The starting design is a 122-residue nanobody directed at EsaB, a type VII secretion protein from Macrococcus. None of these binders has been made or tested; all structures and binding effects are computed.

Target sequence: MKNHIDITFQMINSKEKYDLSIPEFITFNELYLLVCDAYQIDVSLNYPIFKNLNKGIVMTPDDIVSEQVISNGDLLILL

Starting nanobody: QVQLVESGGGLVQAGGSLRLSCAASGSTSSIDQMGWYRQAPGKQRELVAVIVGGRFARYADSVEGRSTISSDNAKNTVYLQLSSLKPEDTAVYYCNAETGFLFRRRETDDYWGQGTQVTVSS

Numbering runs sequentially along each chain, not by an antibody scheme. The binder's CDR2 covers target Pro23, Phe25 and the helix bearing Glu30, Leu33 and Leu34. Its CDR3 spreads across target Lys2 and His4, the strand around Ser21, and Ala38 and Tyr39. Each round is compared with the template, the best design so far, which changes only when a variant beats it.

## Round 1: position 101

Binder Phe101 touches target His4, Ser21 and Pro23, with a backbone hydrogen bond to Ser21. What does Phe101Asp do to binding?

Result: Nothing notable; predicted binding holds steady, and the template stays. Asp101 only grazes target Ser21, but new contacts elsewhere, including binder Tyr37's hydrogen bond to target Asn3, may compensate.

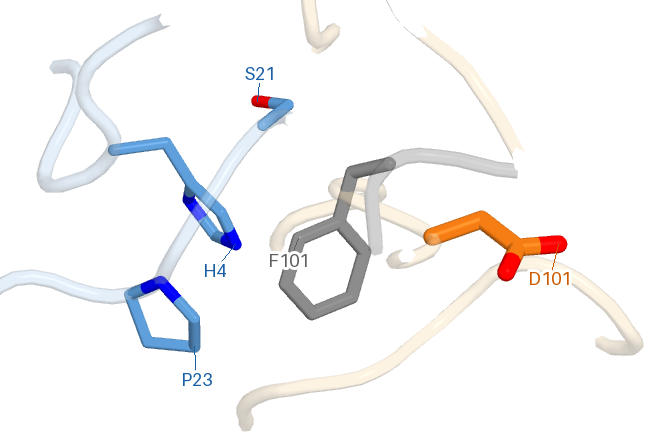
Phe101Asp near target His4, Ser21 and Pro23, with the old side chain gray, the new one orange and target residues blue. Throughout, dashed lines are the polar contacts of just the one model drawn; a bond that most other predictions lack is treated as absent in the text.

## Round 2: position 56

Binder Phe56 rests against target Glu30, Leu33 and Leu34. What's Phe56Met likely to do to binding?

Result: Likely diminish it. The variant has no reliable modelled placement. Methionine is also hydrophobic, so this helix may prefer the flat, rigid shape of a phenyl ring.

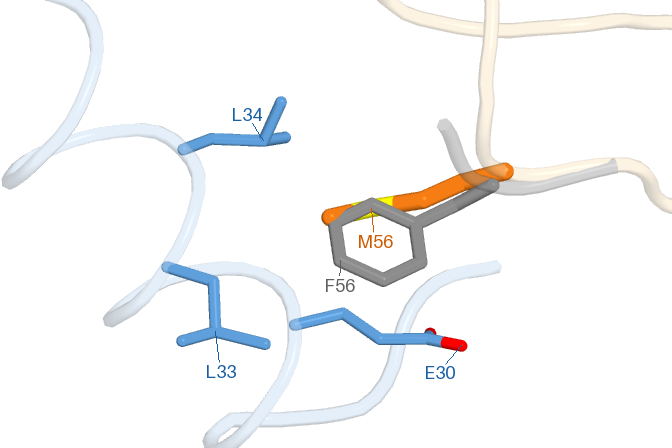
Phe56Met beside target Glu30, Leu33 and Leu34.

## Round 3: positions 56, 101 and 103

Binder Phe56 meets the target helix, Phe101 lies by target Pro23, and Phe103 touches target Ala38 and Tyr39. How would binding shift with Phe56Leu/Phe101Leu/Phe103Gly?

Result: It would likely weaken. The docking becomes uncertain, perhaps because too much aromatic surface goes at once.

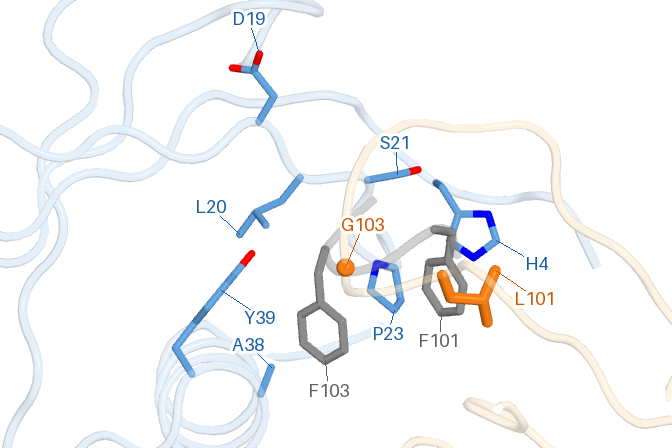
Phe101Leu and Phe103Gly with target residues including Ser21, Pro23, Ala38 and Tyr39.

## Round 4: positions 55, 58 and 96

Binder Arg55 forms a salt bridge with target Asp37. Arg58 forms one with target Glu30 and hydrogen-bonds to the Phe25 backbone, while Asn96 grazes target Lys2. What does Arg55Tyr/Arg58Trp/Asn96Asp do to binding?

Result: It weakens predicted binding, leaving no dependable pose. Aromatic rings cannot reproduce the arginines' charge pairing, a plausible cause, though no swap is isolated.

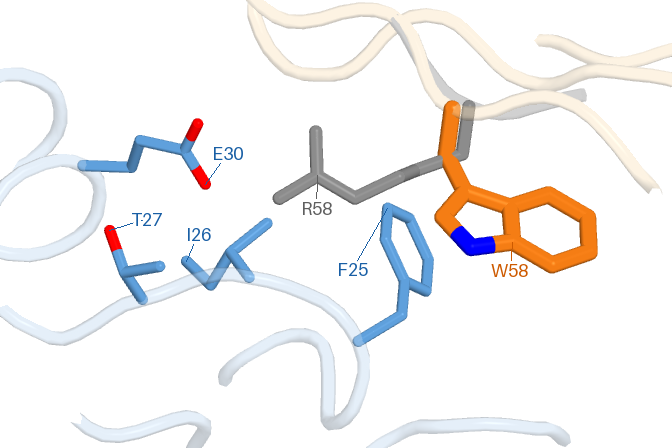
Arg58Trp near target Phe25, Ile26, Thr27 and Glu30.

## Round 5: position 102

Binder Leu102 leans on target Leu34. What's Leu102Ala likely to do to binding?

Result: Likely nothing, so the template stays. The binder shifts, Ala102 brushes target Asp19 and Leu20, and binder Asp32 and Gln33 reach target His4. In this arrangement the leucine's contact seems replaceable.

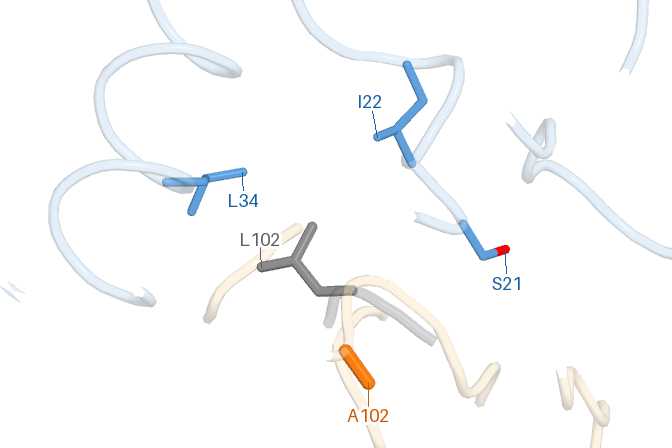
Leu102Ala near target Ser21, Ile22 and Leu34.

## Round 6: positions 56, 102 and 105

Binder Phe56 and Leu102 both touch target Leu34, and Arg105 lies along target Asp6, Asp19 and Leu20. How would binding shift with Phe56Trp/Leu102Val/Arg105Lys?

Result: It would likely weaken. No convincing pose emerges. Each swap keeps its chemical class, so altered shape may matter, but the culprit is unclear.

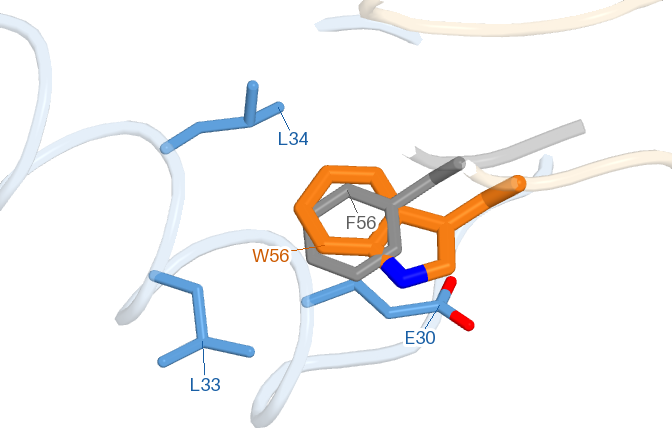
Phe56Trp beside target Glu30, Leu33 and Leu34.

## Round 7: position 98

Binder Glu98 touches target Lys2 and hydrogen-bonds to His4. What does Glu98Val do to binding?

Result: It strengthens predicted binding, and this variant becomes the template. Val98 sits against target Asn3 and the binder repositions. Its framework joins in, with Tyr37 hydrogen-bonding to target Asn3, Arg45 meeting Met1 and Leu47 meeting Phe25. A compact, uncharged residue may let the target's N-terminus settle closer.

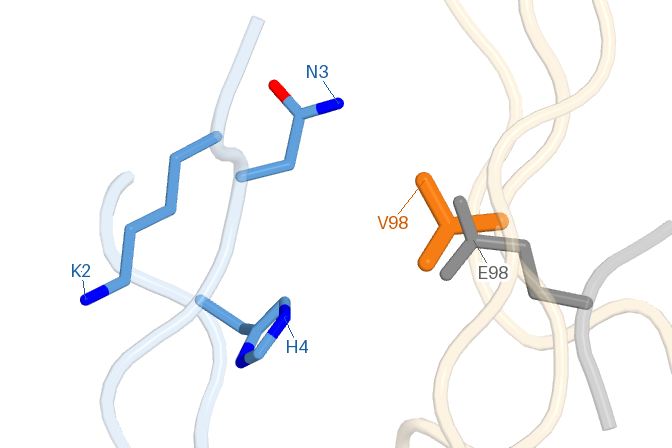
Glu98Val beside target Lys2, Asn3 and His4.

## Round 8: positions 101, 106 and 108

Binder Phe101 now touches target His4, Ile22 and Pro23. Arg106 skims target Asp19, and Thr108 touches target His4 and hydrogen-bonds to Ser21. What's Phe101His/Arg106Gly/Thr108Ile likely to do to binding?

Result: Likely enhance it, and all three swaps carry forward. His101 and Gly106 make no lasting contact, while Ile108 covers target Lys2, His4 and Ser21 and hydrogen-bonds to Lys2 through its backbone. Isoleucine's larger nonpolar surface may help, though the credit cannot be divided.

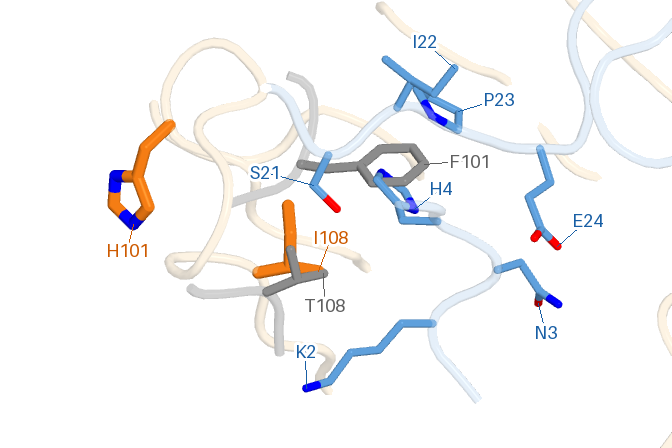
Thr108Ile and Phe101His with target residues including Lys2, His4, Ser21 and Pro23.

## Round 9: positions 53 and 103

Binder Gly53 hardly reaches target Leu34. Phe103 now touches target Leu20, Pro23, Leu34 and Ala38, and pairs backbones with Ser21. How would binding shift with Gly53Tyr/Phe103Lys?

Result: It would probably strengthen, and both swaps join the template. Tyr53 rests on target Leu34, while Lys103 only brushes target Asp19, Leu20 and Tyr39. Binder His101 now touches target Ile22 and hydrogen-bonds to the Asn3 backbone. The pair may work by covering more of the target's leucine while CDR3 resettles.

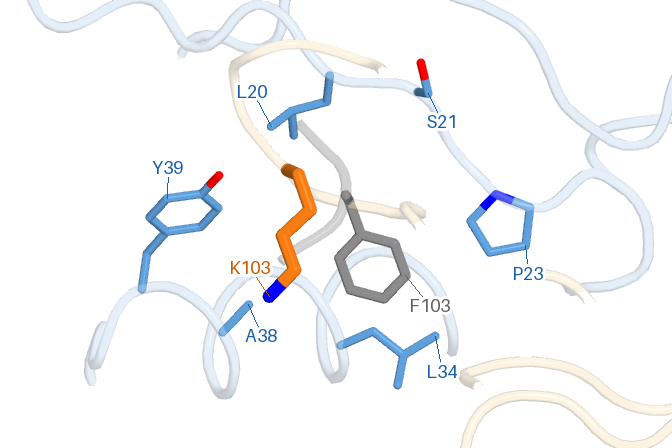
Phe103Lys near target Leu20, Ser21, Pro23, Leu34, Ala38 and Tyr39.

## Round 10: position 102

Binder Leu102 now nestles among target Ile22, Pro23 and Leu34, its backbone hydrogen-bonding to the Ser21 backbone and to Tyr39. What does Leu102Ile do to binding?

Result: It sharply weakens predicted binding. Ile102 keeps only target Ser21 and Ile22, and binder Arg104 loses target Glu16, Tyr18 and Tyr39. Branching next to the backbone probably misfits this site and disturbs the loop. Alanine was tolerated in round 5, but position 102 then sat differently.

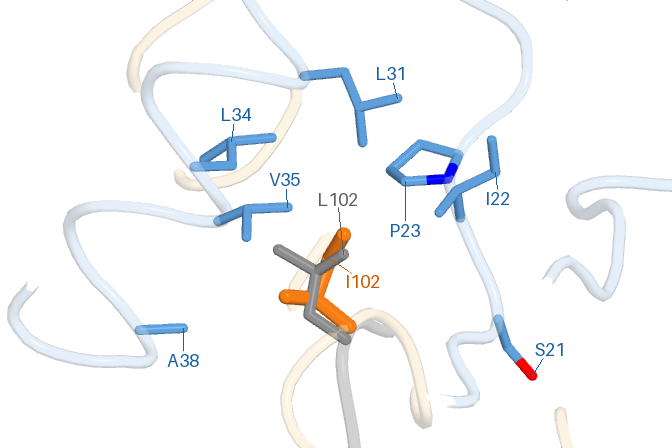
Leu102Ile among target residues including Ser21, Ile22, Pro23 and Leu34.

## Round 11: positions 58, 98 and 106

Binder Arg58 holds target Phe25, Glu30 and Ile64, Val98 touches target Asn3, and Gly106 skims target Ser21. What's Arg58Val/Val98Ser/Gly106Tyr likely to do to binding?

Result: Likely diminish it greatly. The binder has no trustworthy placement. Valine can supply neither Arg58's salt bridge nor its side-chain hydrogen bond, although the other swaps may contribute.

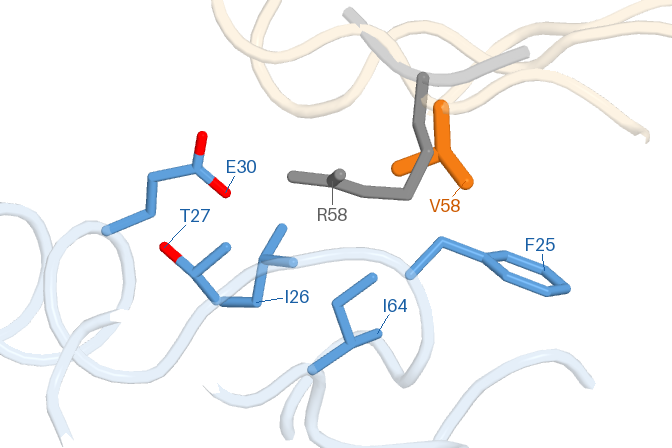
Arg58Val near target residues including Phe25, Glu30 and Ile64.

## Round 12: positions 56 and 101

Binder Phe56 touches target Glu30 and Leu34. His101 touches target Ile22 and Pro23 and bonds to the Asn3 backbone. How would binding shift with Phe56Ile/His101Tyr?

Result: It would likely weaken. Tyr101 keeps the histidine's contacts and adds target His4. Ile56 trades target Leu34 for Ile26, and binder Arg58 loses target Ile64, so suspicion falls more on CDR2.

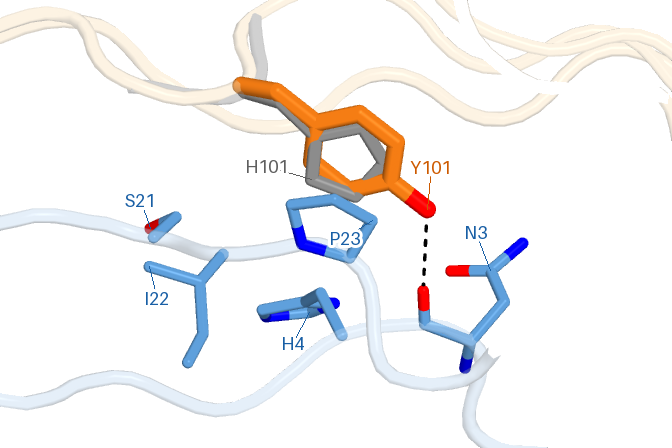
His101Tyr near target Asn3, His4, Ser21, Ile22 and Pro23.

## Round 13: positions 53, 56 and 106

Binder Tyr53 and Phe56 share target Leu34, and Gly106 skims target Ser21. What does Tyr53Asn/Phe56Ile/Gly106Asp do to binding?

Result: It greatly weakens predicted binding. Asn53 and Ile56 still reach target Leu34, Asp106 finds no steady partner, and binder Arg58 again loses target Ile64. Smaller side chains may cover the helix less well, but the contacts hardly explain so large a drop.

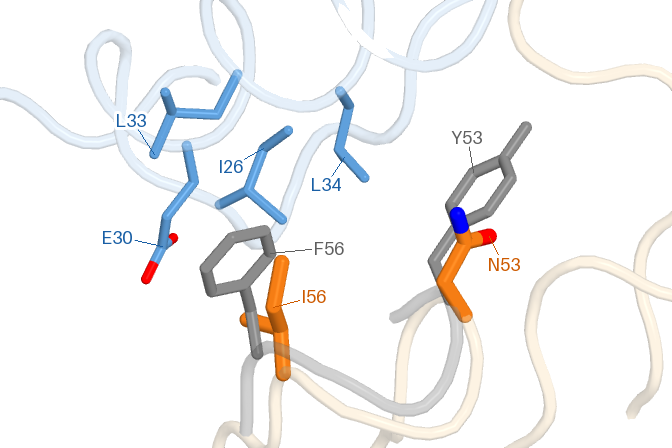
Phe56Ile and Tyr53Asn beside target Ile26, Glu30, Leu33 and Leu34.

## Round 14: positions 101 and 102

Binder His101 bonds to target Asn3, and it and Leu102 both touch target Ile22 and Pro23. What's His101Asp/Leu102Ile likely to do to binding?

Result: Likely diminish it severely. Asp101 only grazes target Ser21. Ile102 touches target Leu20, Ile22 and Leu34, but binder Arg104 loses the same partners as in round 10. Leu102Ile alone could account for this outcome.

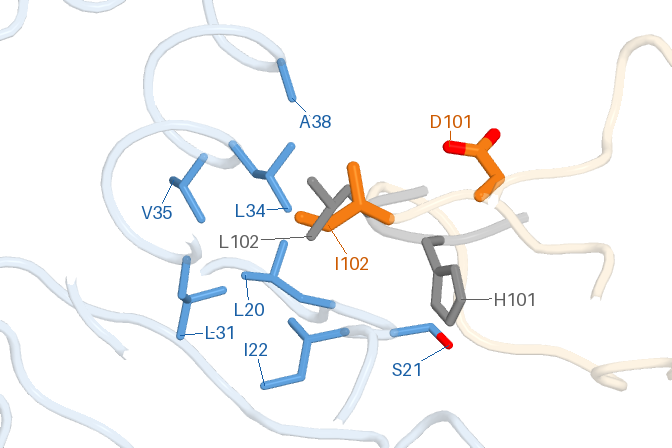
Leu102Ile and His101Asp near target residues including Leu20, Ser21, Ile22 and Leu34.

## Round 15: positions 53 and 56

Binder Tyr53 touches target Leu34, and Phe56 touches both it and Glu30. How would binding shift with Tyr53Phe/Phe56Gly?

Result: It would likely weaken a great deal. The docking is unresolved. Position 53 loses only a hydroxyl while position 56 loses its whole side chain, making the latter the likelier cause.

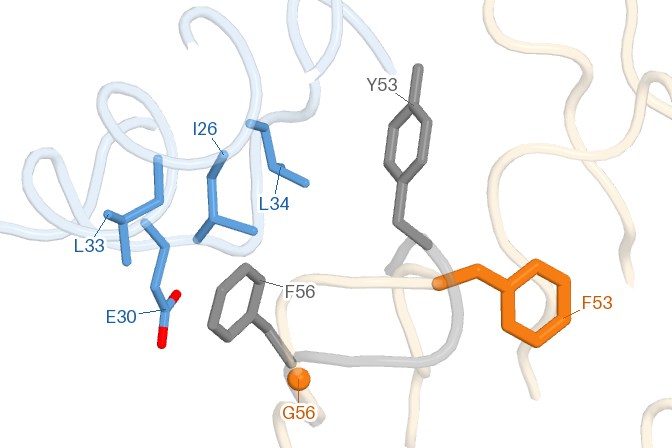
Phe56Gly and Tyr53Phe, laid onto the template's pose, with target Ile26, Glu30, Leu33 and Leu34.

## Round 16: positions 102, 106 and 108

Binder Leu102 sits among target Ile22, Pro23 and Leu34, Gly106 skims target Ser21, and Ile108 covers target His4 and Ser21. What does Leu102Gly/Gly106Asp/Ile108Ser do to binding?

Result: It weakens predicted binding drastically, and no clear pose remains. Stripping nonpolar side chains from both 102 and 108 plausibly leaves CDR3 unanchored.

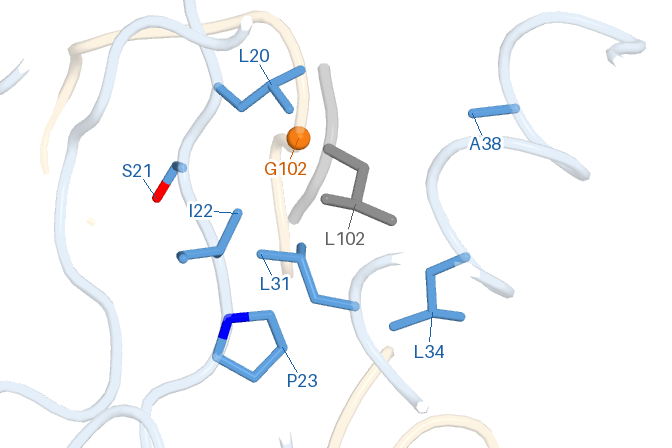
Leu102Gly among target residues including Ile22, Pro23, Leu31 and Leu34.

## Round 17: positions 102 and 104

Binder Leu102 lies between target Ile22 and Leu34. Arg104 forms a salt bridge with target Glu16 and rests on Tyr18 and Tyr39. What's Leu102Phe/Arg104Glu likely to do to binding?

Result: Likely diminish it greatly. Phe102 reaches further, to target Leu31, Val35 and Ala38, but Glu104 only brushes target Ser21. Reversing the charge opposite target Glu16 may outweigh the added packing, though the larger ring could also strain the loop.

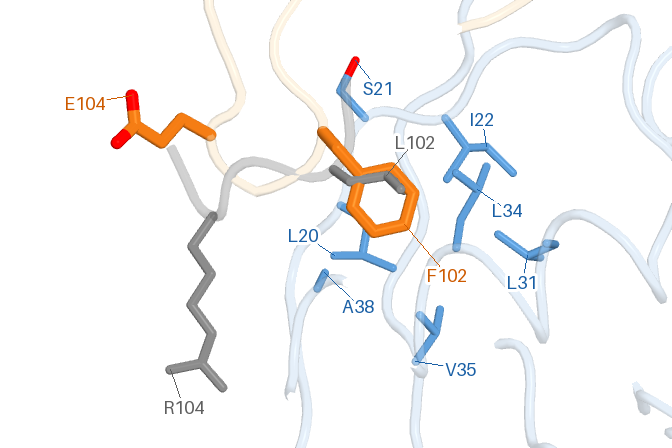
Leu102Phe and Arg104Glu with target residues including Ile22, Leu31, Leu34, Val35 and Ala38.

## Round 18: positions 53 and 55

Binder Tyr53 rests on target Leu34, and Arg55 now only grazes target Leu33 and Leu34. How would binding shift with Tyr53Val/Arg55Pro?

Result: It would likely weaken sharply. Val53 scarcely reaches target Leu34, Pro55 has no stable contact, and binder Arg104 loses target Tyr39. Valine may be too short, and proline may distort CDR2.

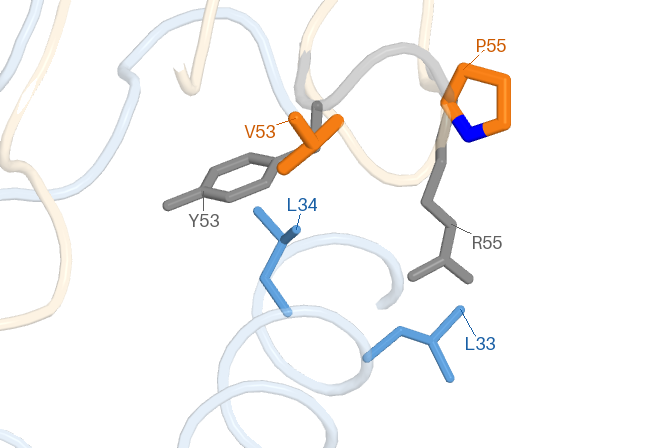
Tyr53Val and Arg55Pro near target Leu33 and Leu34.

## Round 19: positions 53, 56 and 110

Binder Tyr53 and Phe56 cover target Leu34, and Asp110 lightly touches target Asn3. What does Tyr53Trp/Phe56Leu/Asp110Glu do to binding?

Result: It weakens predicted binding substantially. With no reliable pose, contacts offer no explanation, though the loss fits every earlier variant lacking Phe56.

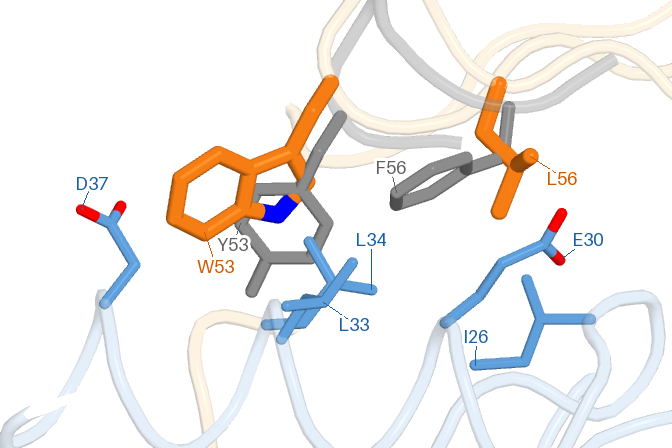
Phe56Leu and Tyr53Trp, laid onto the template's pose, with target residues including Glu30, Leu33 and Leu34.

## What this target wants

The best design is the round 9 template, carrying Gly53Tyr/Glu98Val/Phe101His/Phe103Lys/Arg106Gly/Thr108Ile. It is predicted to bind far better than the start, with a confidently modelled interface.

Final nanobody: QVQLVESGGGLVQAGGSLRLSCAASGSTSSIDQMGWYRQAPGKQRELVAVIVYGRFARYADSVEGRSTISSDNAKNTVYLQLSSLKPEDTAVYYCNAVTGHLKRRGEIDDYWGQGTQVTVSS

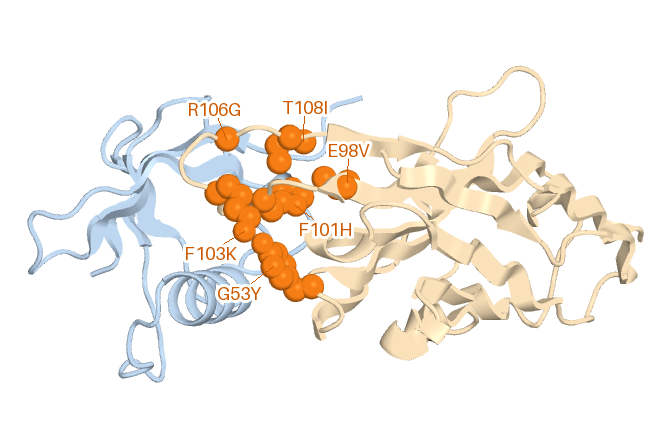
The whole final complex, target pale blue and binder pale orange, with side chains that differ from the start as orange spheres.

In CDR2, the predictions favor Phe56 and Tyr53 against the target helix at Leu34, and Arg58 pairing with target Glu30 and the Phe25 backbone. Binder Leu47, Val50 and Val52 supply nonpolar cover for target Pro23, Phe25 and Ile26.

In CDR3, they favor leucine at 102, bonded through its backbone to target Ser21, and a positive Arg104 facing target Glu16, Tyr18 and Tyr39. Toward the target's N-terminus they favor compact Val98, nonpolar Ile108 and a hydrogen-bonding ring such as His101, with framework Tyr37 and Trp112 touching target Met1. The evidence is cleanest for positions 56, 98 and 102, each changed alone.

The predictions argue against replacing Phe56, putting isoleucine at 102 or, less directly, shrinking Tyr53 or giving up Arg58 or Arg104. Even a swap that looks conservative can be costly where the modelled fit depends on shape.